# Mutating a nanobody against a DUF6265 protein

The target is a DUF6265 domain-containing protein from Hyphomonadaceae, possibly just one domain of it. The site lies largely on strands, with aromatic and aliphatic side chains among charged ones, and takes in several loops.

Target sequence: MKNYILSLTLLCGIAPSASATPPLNPYLTWMSGCWTSESSDYREVWSTDEGSYLFGYALSYDANGAVVFFEQMRIDLFPNDTLIQTFNAYPKGIGPSSFVRTEWDQALITFENAEHDYPQRIKYFATGNGLGAEISLIDGSQARRFEFVRCASN

Starting nanobody: QVQLQESGGGLVQPGGSLRLSCAASGLTVSTYDMGWFRQAPGKEREFVAMIMSNTDITDYADSVKGRFTISRDNGKNTVYLQMDSLKPEDTAVYYCAAARFIFRYFRSSGVYDSWGQGTQVTVSS

Modelled complex:
């Protein structure tokens, strides 16, 4: 295990402070792959981690199976010399947004942006063989929780 | 085919109340994310309220919070917007909207895929 000293970011700003050390599995391997809602109305796909980034996309479907909304995402884990992890969102027809990591452990990661309308907090967590997500306002109110399962084999 | 039909709009004095209804067919209001948006002449459509599928969790625009209440009646397959303490700035065409699944962006009109034709609300003395 490498000991990362995240003791201090010297940059001026209002961003939340990062945690001191990464978890034992810092590459979010429990997030990668294809995930779907129980009703198959939604699909979220994350790349296999390549050390510094996870790339993802999401699709929402109407009752006829047509895509009615999509989003591209990127999680910056260890970009170059920065010690700040971010979730970067590029939704169809909506301006891009970025969230700063505020929690990170073996099976959970949380990103926040107090200036975003909603959500202000995005949490991902492992649920055994599944993937969980929770979105909320910054104080945890207005929370909505989602549980996803692996996409079926083709 | 999905159809959303709003009703209950009209003319009301400041401080008054109205209840809007959105009758749905071709979808089940309990399993869809349902919302209300409004548009005043010359302005962009703006978020008013939404109620999440399969729960009674709601969200409101700051400008209507505490005055408006969204609810649904699954037996009638209808969503309501109770509007109390109405102000002239609430004057707009009100639209019912629906989507099968919204993850993160439920205040944005772009994530809703079914829309009603709108009902006019006018608040004036």
């Amino acid at each position: 295990m490498k000991n990362y000293i995240l003791s201090l970011t010297l940059l001026c700003g209002i961003a939340p402070s990062a945690s001191a050390t990464p978890p034992l599995n810092p590459y979010l391997t429990w997030m990668s792959g294809c995930w779907t809602s129980e009703s198959s109305d939604y699909r979220e796909v994350w790349s296999t981690d390549e050390g510094s980034y996870l790339f993802g996309y999401a699709l929402s479907y109407d009752a006829n199976g047509a895509v009615v909304f999509f989003e591209q995402m990127r999680i910056d884990l260890f970009p170059n010399d920065t010690l700040i992890q971010t979730f970067n969102a590029y939704p169809k027809g909506i301006g891009p947004s970025s969230f700063v990591r505020t929690e990170w452990d073996q099976a959970l990661i949380t990103f926040e942006n107090a200036e975003h309308d909603y959500p202000q907090r995005i949490k991902y967590f492992a649920t055994g063989n599944g993937l969980g997500a929770e979105i909320s306002l910054i104080d945890g109110s207005q929370a909505r929780r989602f549980e996803f399962v692996r996409c079926a084999s083709n | 085919q999905v159809q959303l039909q709003e009703s209950g709009g009209g003319l009301v004095q400041p401080g008054g109340s109205l209840r809007l209804s959105c009758a749905a067919s071709g979808l089940t209001v309990s399993t869809y994310d349902m919302g209300w948006f409004r548009q005043a002449p010359g302005k962009e459509r703006e978020f008013v309220a939404m109620i999440m599928s399969n729960t009674d969790i709601t969200d409101y625009a700051d400008s209507v919070k505490g005055r408006f209440t969204i609810s649904r009646d699954n037996g009638k397959n209808t969503v309501y917007l109770q509007m109390d303490s109405l102000k002239p700035e609430d004057t707009a065409v009100y639209y019912c909207a629906a989507a099968r699944f919204i993850f993160r962006y439920f205040r944005s009109s772009g994530v809703y895929d079914s829309w009603g034709q709108g009902t006019q609300v006018t608040v004036s003395s």

Numbering is sequential along each chain and follows no antibody scheme. Every structure and every effect on binding here comes from computation, not experiment.

The nanobody binds mainly through CDR3 in the starting model, while its D33 in CDR1 and M52 and S53 in CDR2 gather around target R144. All mutations are in the nanobody, and each variant is built on, and compared with, the best design so far.

## 1. I57P and F101V

In CDR2, I57 only grazes target Q142 and A143, whereas F101 in CDR3 lies against target S37, D41, Y42, F146 and F148. Together the mutations are predicted to weaken binding. Of that patch, valine reaches only D41 and Y42. Losing the ring is a likely cause, though the proline may contribute.

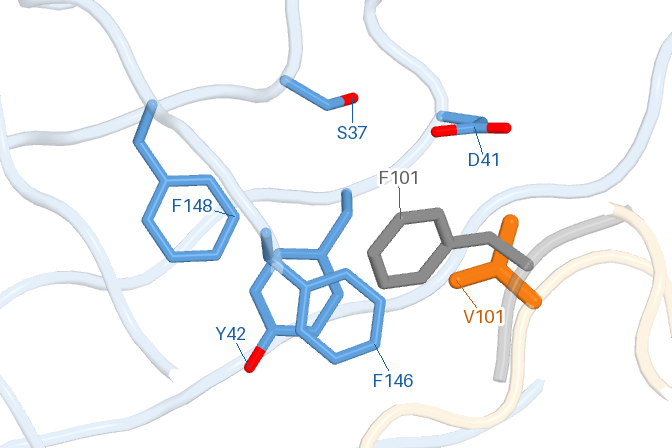
F101V beside target S37, D41, Y42, F146 and F148, with the old side chain gray, the new one orange and the target's residues blue. Here and below, any dashes link polar atoms that lie close in one sampled model; a bond that most other predictions lack is treated as absent in the text.

## 2. F101H

Here the same phenylalanine, in its largely aromatic patch, is replaced on its own. Predicted affinity decreases. Histidine keeps target Y42 and F146 but loses S37, D41 and F148, suggesting that a smaller, more polar ring fills this surface less well.

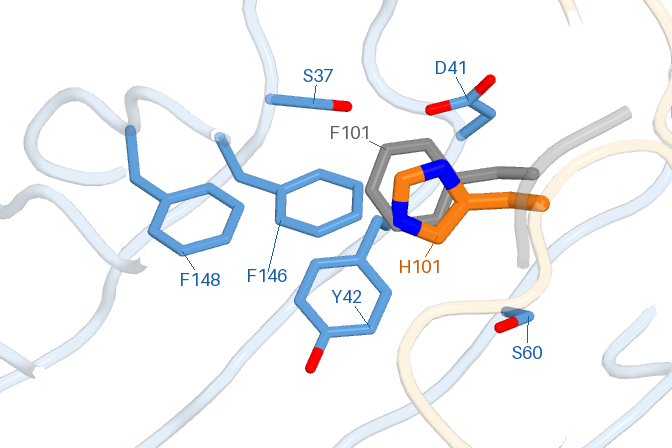
F101H with target S37, D41, Y42, F146 and F148.

## 3. I102M

In CDR3, I102 hydrogen-bonds to target R144 through its backbone. Methionine is predicted to destabilize the complex severely, and the nanobody can no longer be placed reliably. Since methionine offers the same backbone groups, that contact does not explain the result.

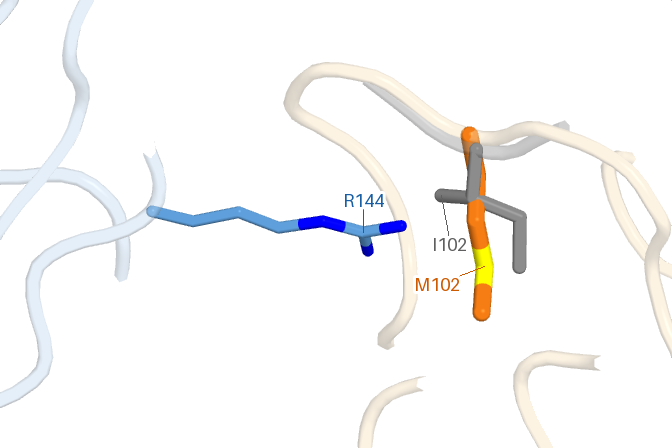
I102M next to target R144.

## 4. I102L

Leucine, an isomer, now replaces the isoleucine whose backbone meets target R144. The variant ranks lower, although the hydrogen bond survives. Neither leucine nor methionine is β-branched, so perhaps isoleucine helps hold the loop in shape.

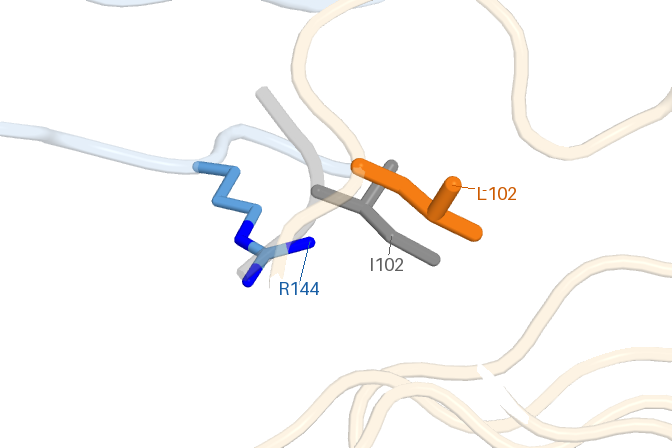
I102L next to target R144.

## 5. Y105H and D113L

Both positions are in CDR3: Y105 contacts target F69, E71, P91 and I94 and hydrogen-bonds to E71, while D113 rests on target V68. The pair is predicted to diminish binding. Leucine still meets V68, but histidine retains only P91 and I94. The shorter ring is a plausible cause, though the two effects cannot be separated.

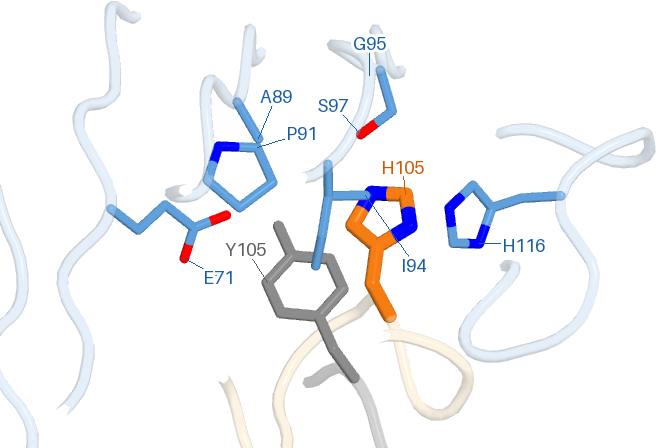
Y105H among target residues including E71, A89, P91 and I94.

## 6. Y105F

This mutation removes the tyrosine hydroxyl, the natural donor for the hydrogen bond to target E71. Predicted affinity is essentially unchanged, and the tyrosine stays. Phenylalanine gives up that bond and target F69, still touches E71, P91 and I94, and picks up A89 and H116. The new packing may offset what is lost.

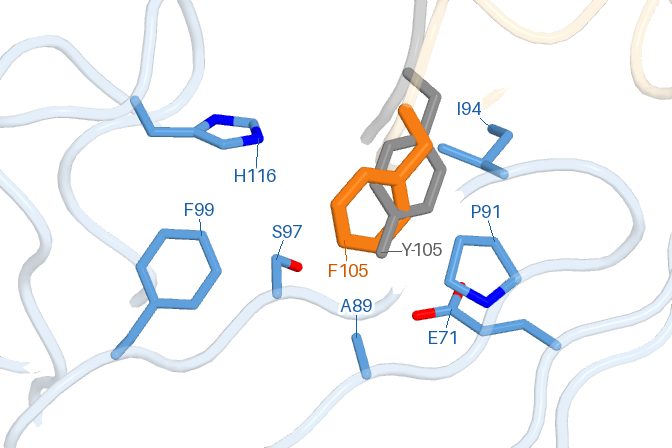
Y105F with target E71, A89, P91, I94 and H116.

## 7. S53M and F101H

S53 in CDR2 hydrogen-bonds to target R144, and F101 covers the patch around target Y42 and F146. This variant ranks far lower and has no dependable binding geometry. F101H alone costs less, so S53M probably adds to the damage, perhaps by exchanging a small hydrogen-bonding group for nonpolar bulk.

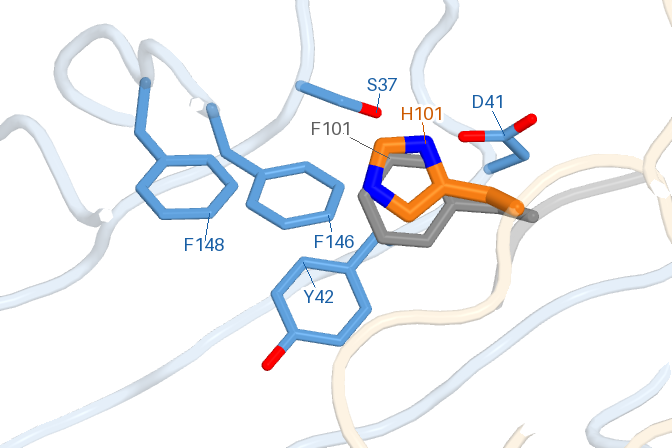
F101H and target S37, D41, Y42, F146 and F148.

## 8. R104W

In the middle of CDR3, R104 forms a salt bridge with target E71, hydrogen-bonds to Y124 and lies along P119 and I122. Tryptophan is predicted to weaken binding greatly, and the pose becomes uncertain. A rigid, neutral indole cannot pair with the charge of E71 and may be too broad for the space.

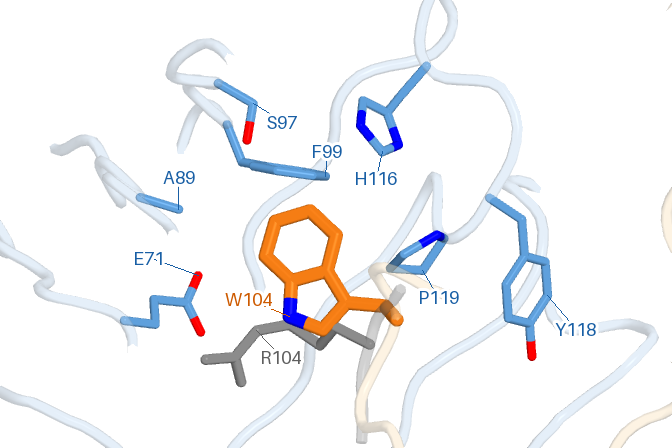
R104W near target E71, H116, Y118 and P119.

## 9. F101Y and R107S

F101 sits against target Y42, F146 and F148, while R107, further along CDR3, forms a salt bridge with target D117. With both mutated, predicted affinity decreases sharply, and no trustworthy pose emerges. A hydroxyl in a nonpolar patch, the lost charge pair, or both could be responsible.

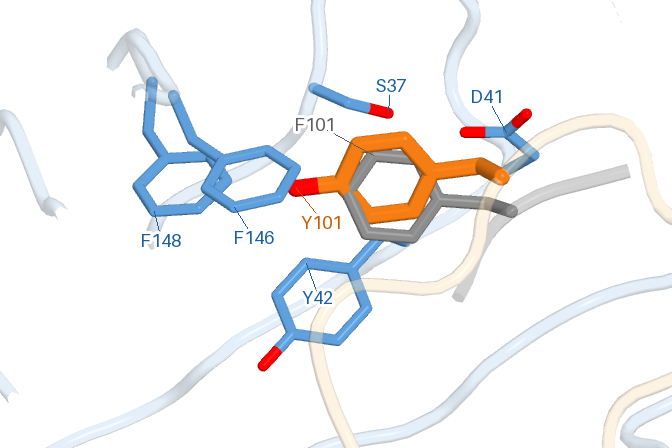
F101Y with target S37, D41, Y42, F146 and F148.

## 10. D33P

D33 supplies a salt bridge from CDR1 to target R144. Proline here is predicted to destabilize the complex. The model is too uncertain to show new contacts, but proline removes the charge and constrains the backbone, and either could matter.

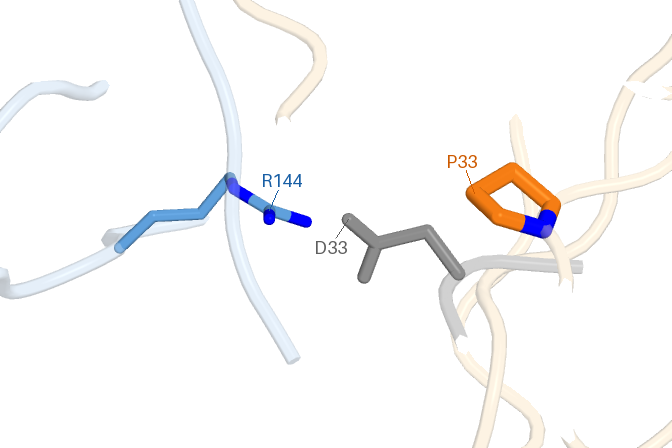
D33P beside target R144.

## 11. R104K

Lysine replaces the arginine that pairs with target E71 and hydrogen-bonds to Y124. Predicted affinity increases, and this becomes the best design so far. Lysine keeps the salt bridge and the contacts with target P119 and I122, loses the bond to Y124 and adds I135. Taken with the tryptophan result, this suggests a preference for a positive charge on a slender, flexible stalk.

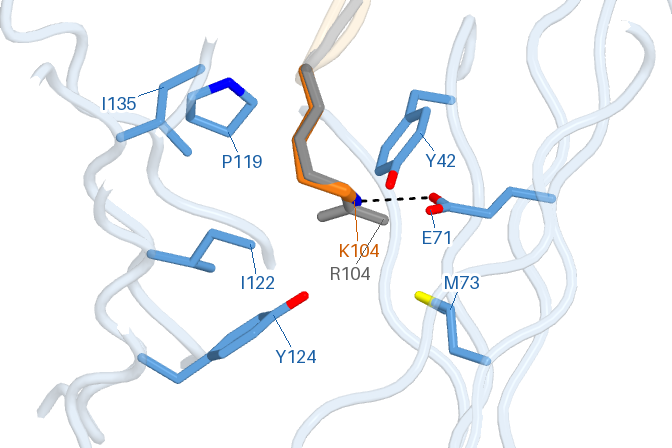
R104K among target E71, P119, I122, Y124 and I135.

## 12. D59E and F106D

D59 in CDR2 just brushes target Q142, and F106 in CDR3 leans on target Y118. The double mutation is predicted to diminish binding substantially.

The nanobody shifts: D106 hydrogen-bonds to target S60 and touches F69, while CDR2 moves against target Y118. Nanobody R100 loses its salt bridge to target D41, and K104 its contact with target I122. Trading an aromatic ring for a carboxylate may drive this rearrangement, but neither mutation is tested alone.

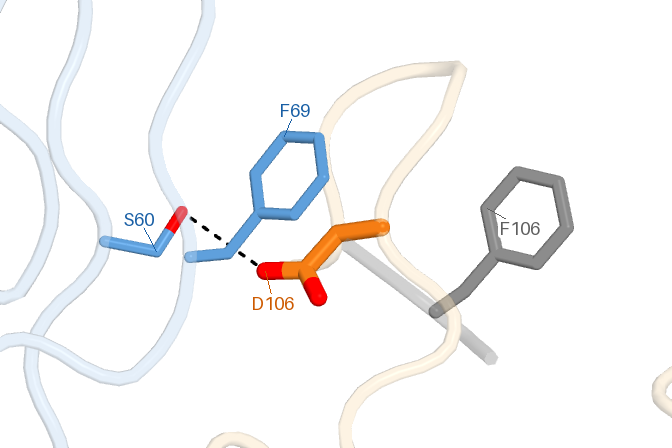
F106D with target S60 and F69, the old nanobody superimposed on the new pose.

## 13. G110V

With no side chain, G110 in CDR3 scarcely reaches target V68 and F69. Valine is predicted to strengthen binding and is carried forward. It settles against target F69, G93 and I94, probably covering nonpolar surface that glycine leaves open.

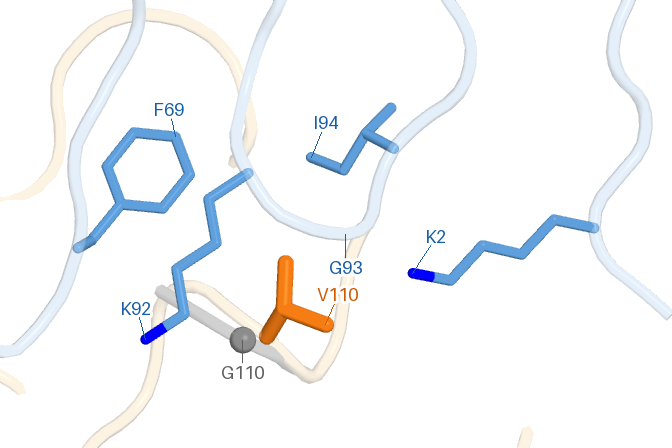
G110V with target F69, K92, G93 and I94.

## 14. S108H

S108 in CDR3 rests against target I94. The histidine variant ranks about level with the best design so far and is not adopted. Its ring touches the same I94, so the extra size apparently finds little more to engage.

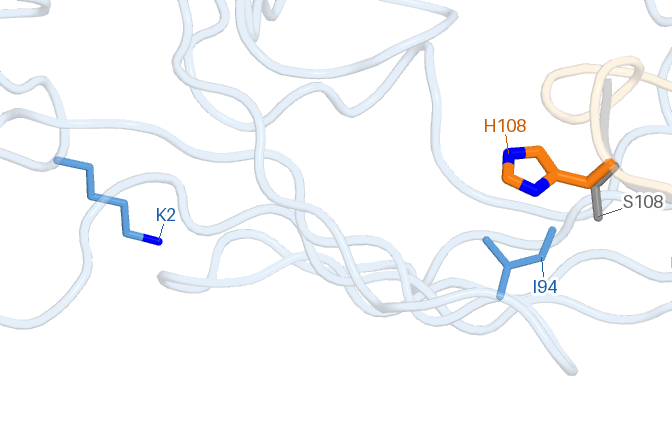
S108H with target K2 and I94.

## 15. M52E and S108H

In the best design so far, M52 of CDR2 lies against target R144 and F146, and S108 against I94. Mutating both is predicted to destabilize the complex markedly, leaving its arrangement unresolved. Because S108H alone is neutral, M52E is the likely cause. Even with R144 nearby, a carboxylate may be a poor substitute for methionine beside the F146 ring.

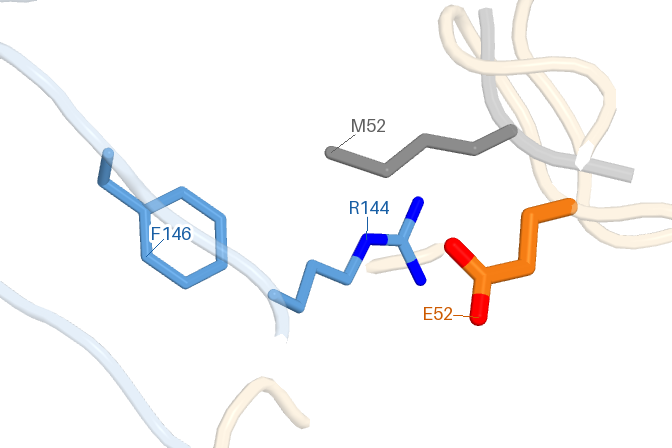
M52E beside target R144 and F146.

## 16. S108H and V111A

The serine on target I94 again becomes histidine, now with a trim to V111, the CDR3 residue resting on target F69. This combination is predicted to boost binding, and both mutations are kept.

H108 stays on target I94, A111 hardly reaches F69, and nanobody V110 gains a contact with target K92. Since S108H alone changes little, the gain seems to need V111A, by itself or with the histidine. The smaller residue may let its neighbor seat better, although the contacts only hint at this.

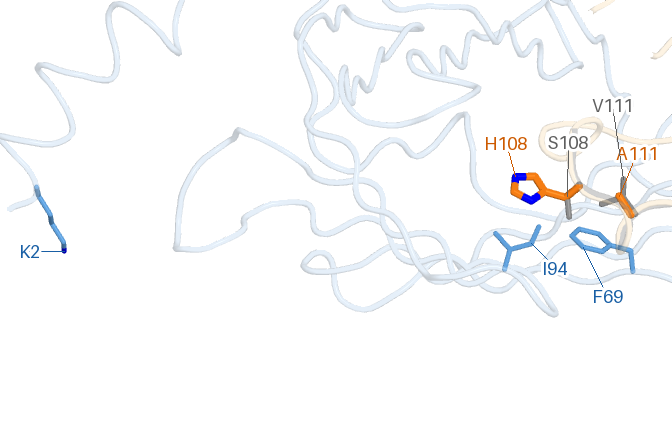
S108H and V111A with target K2, F69 and I94.

## 17. Y105M and R107H

Y105 spans target F69, E71, P91 and I94. R107 pairs with target D117 and by now also touches Y118 and hydrogen-bonds to Q142. Predicted affinity decreases steeply, and the new contacts cannot be assigned with confidence. An aromatic ring and a dependable positive charge disappear together, so either loss could account for it.

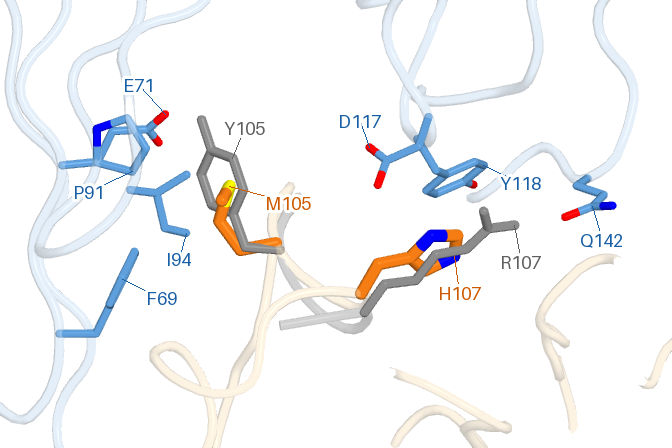
Y105M and R107H with target F69, E71, P91, I94, D117, Y118 and Q142.

## 18. I57D and D59Q

These CDR2 residues are peripheral: both skim target R144, and D59 also skims Q142. Predicted binding stays about the same, so neither mutation is retained. D57 does form a salt bridge with R144, and Q59 lies against that arginine while hydrogen-bonding to the Q142 backbone. Such polar contacts may only repay the cost of displacing water.

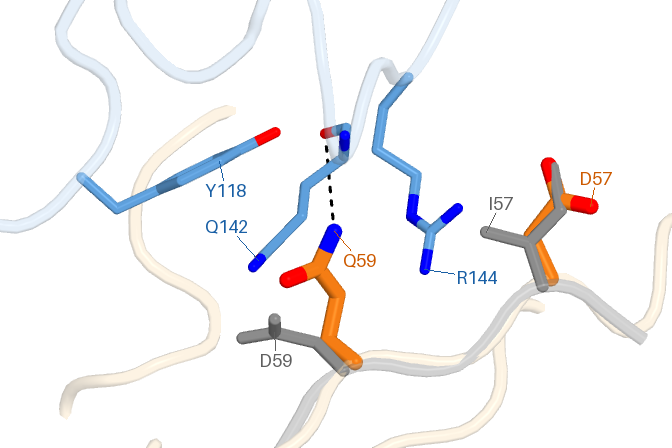
I57D and D59Q with target Y118, Q142 and R144.

## The final design and what the target wants

The best design overall is variant 16, carrying R104K, S108H, G110V and V111A. It ranks far higher than the starting nanobody, and its interface is predicted with confidence.

Final nanobody: QVQLQESGGGLVQPGGSLRLSCAASGLTVSTYDMGWFRQAPGKEREFVAMIMSNTDITDYADSVKGRFTISRDNGKNTVYLQMDSLKPEDTAVYYCAAARFIFKYFRHSVAYDSWGQGTQVTVSS

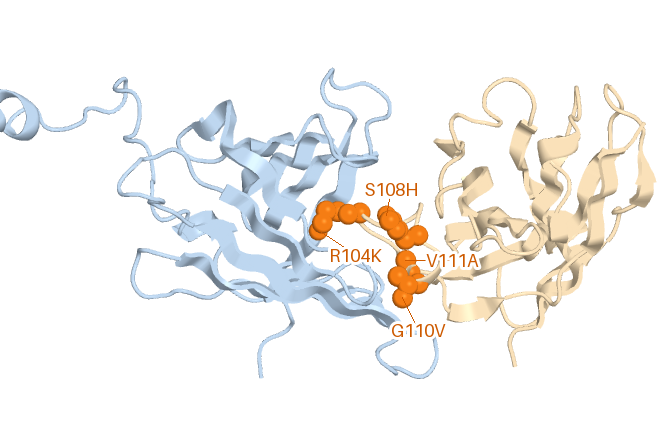
The whole final complex, with the target pale blue, the nanobody pale orange and side chains that differ from the start as orange spheres.

The predictions favor an interface carried by CDR3, with nonpolar side chains matched to the target's nonpolar patches. Phenylalanine is preferred at nanobody position 101, against target Y42, F146 and F148, with the untested F103 alongside. Position 105 accepts tyrosine or phenylalanine over target P91 and I94, and nanobody F106 covers target Y118. Near target F69 and I94, the favored arrangement is valine at 110 and alanine at 111, with histidine tolerated at 108. Isoleucine at 102 and methionine at 52 are worth keeping.

Positive charges complete the modelled interface: nanobody R100 meets target D41, R107 meets D117, and position 104 meets E71, where lysine is preferred to arginine.

The predictions disfavor a smaller, polar ring at 101, tryptophan at 104, leucine or methionine at 102 and proline at 33. With less certainty, because the mutations come in pairs, they also argue against acids at 52 and 106, methionine at 53, histidine or methionine at 105, and removing the arginine at 107. Extra polar contacts from 57 and 59 bring no clear predicted gain.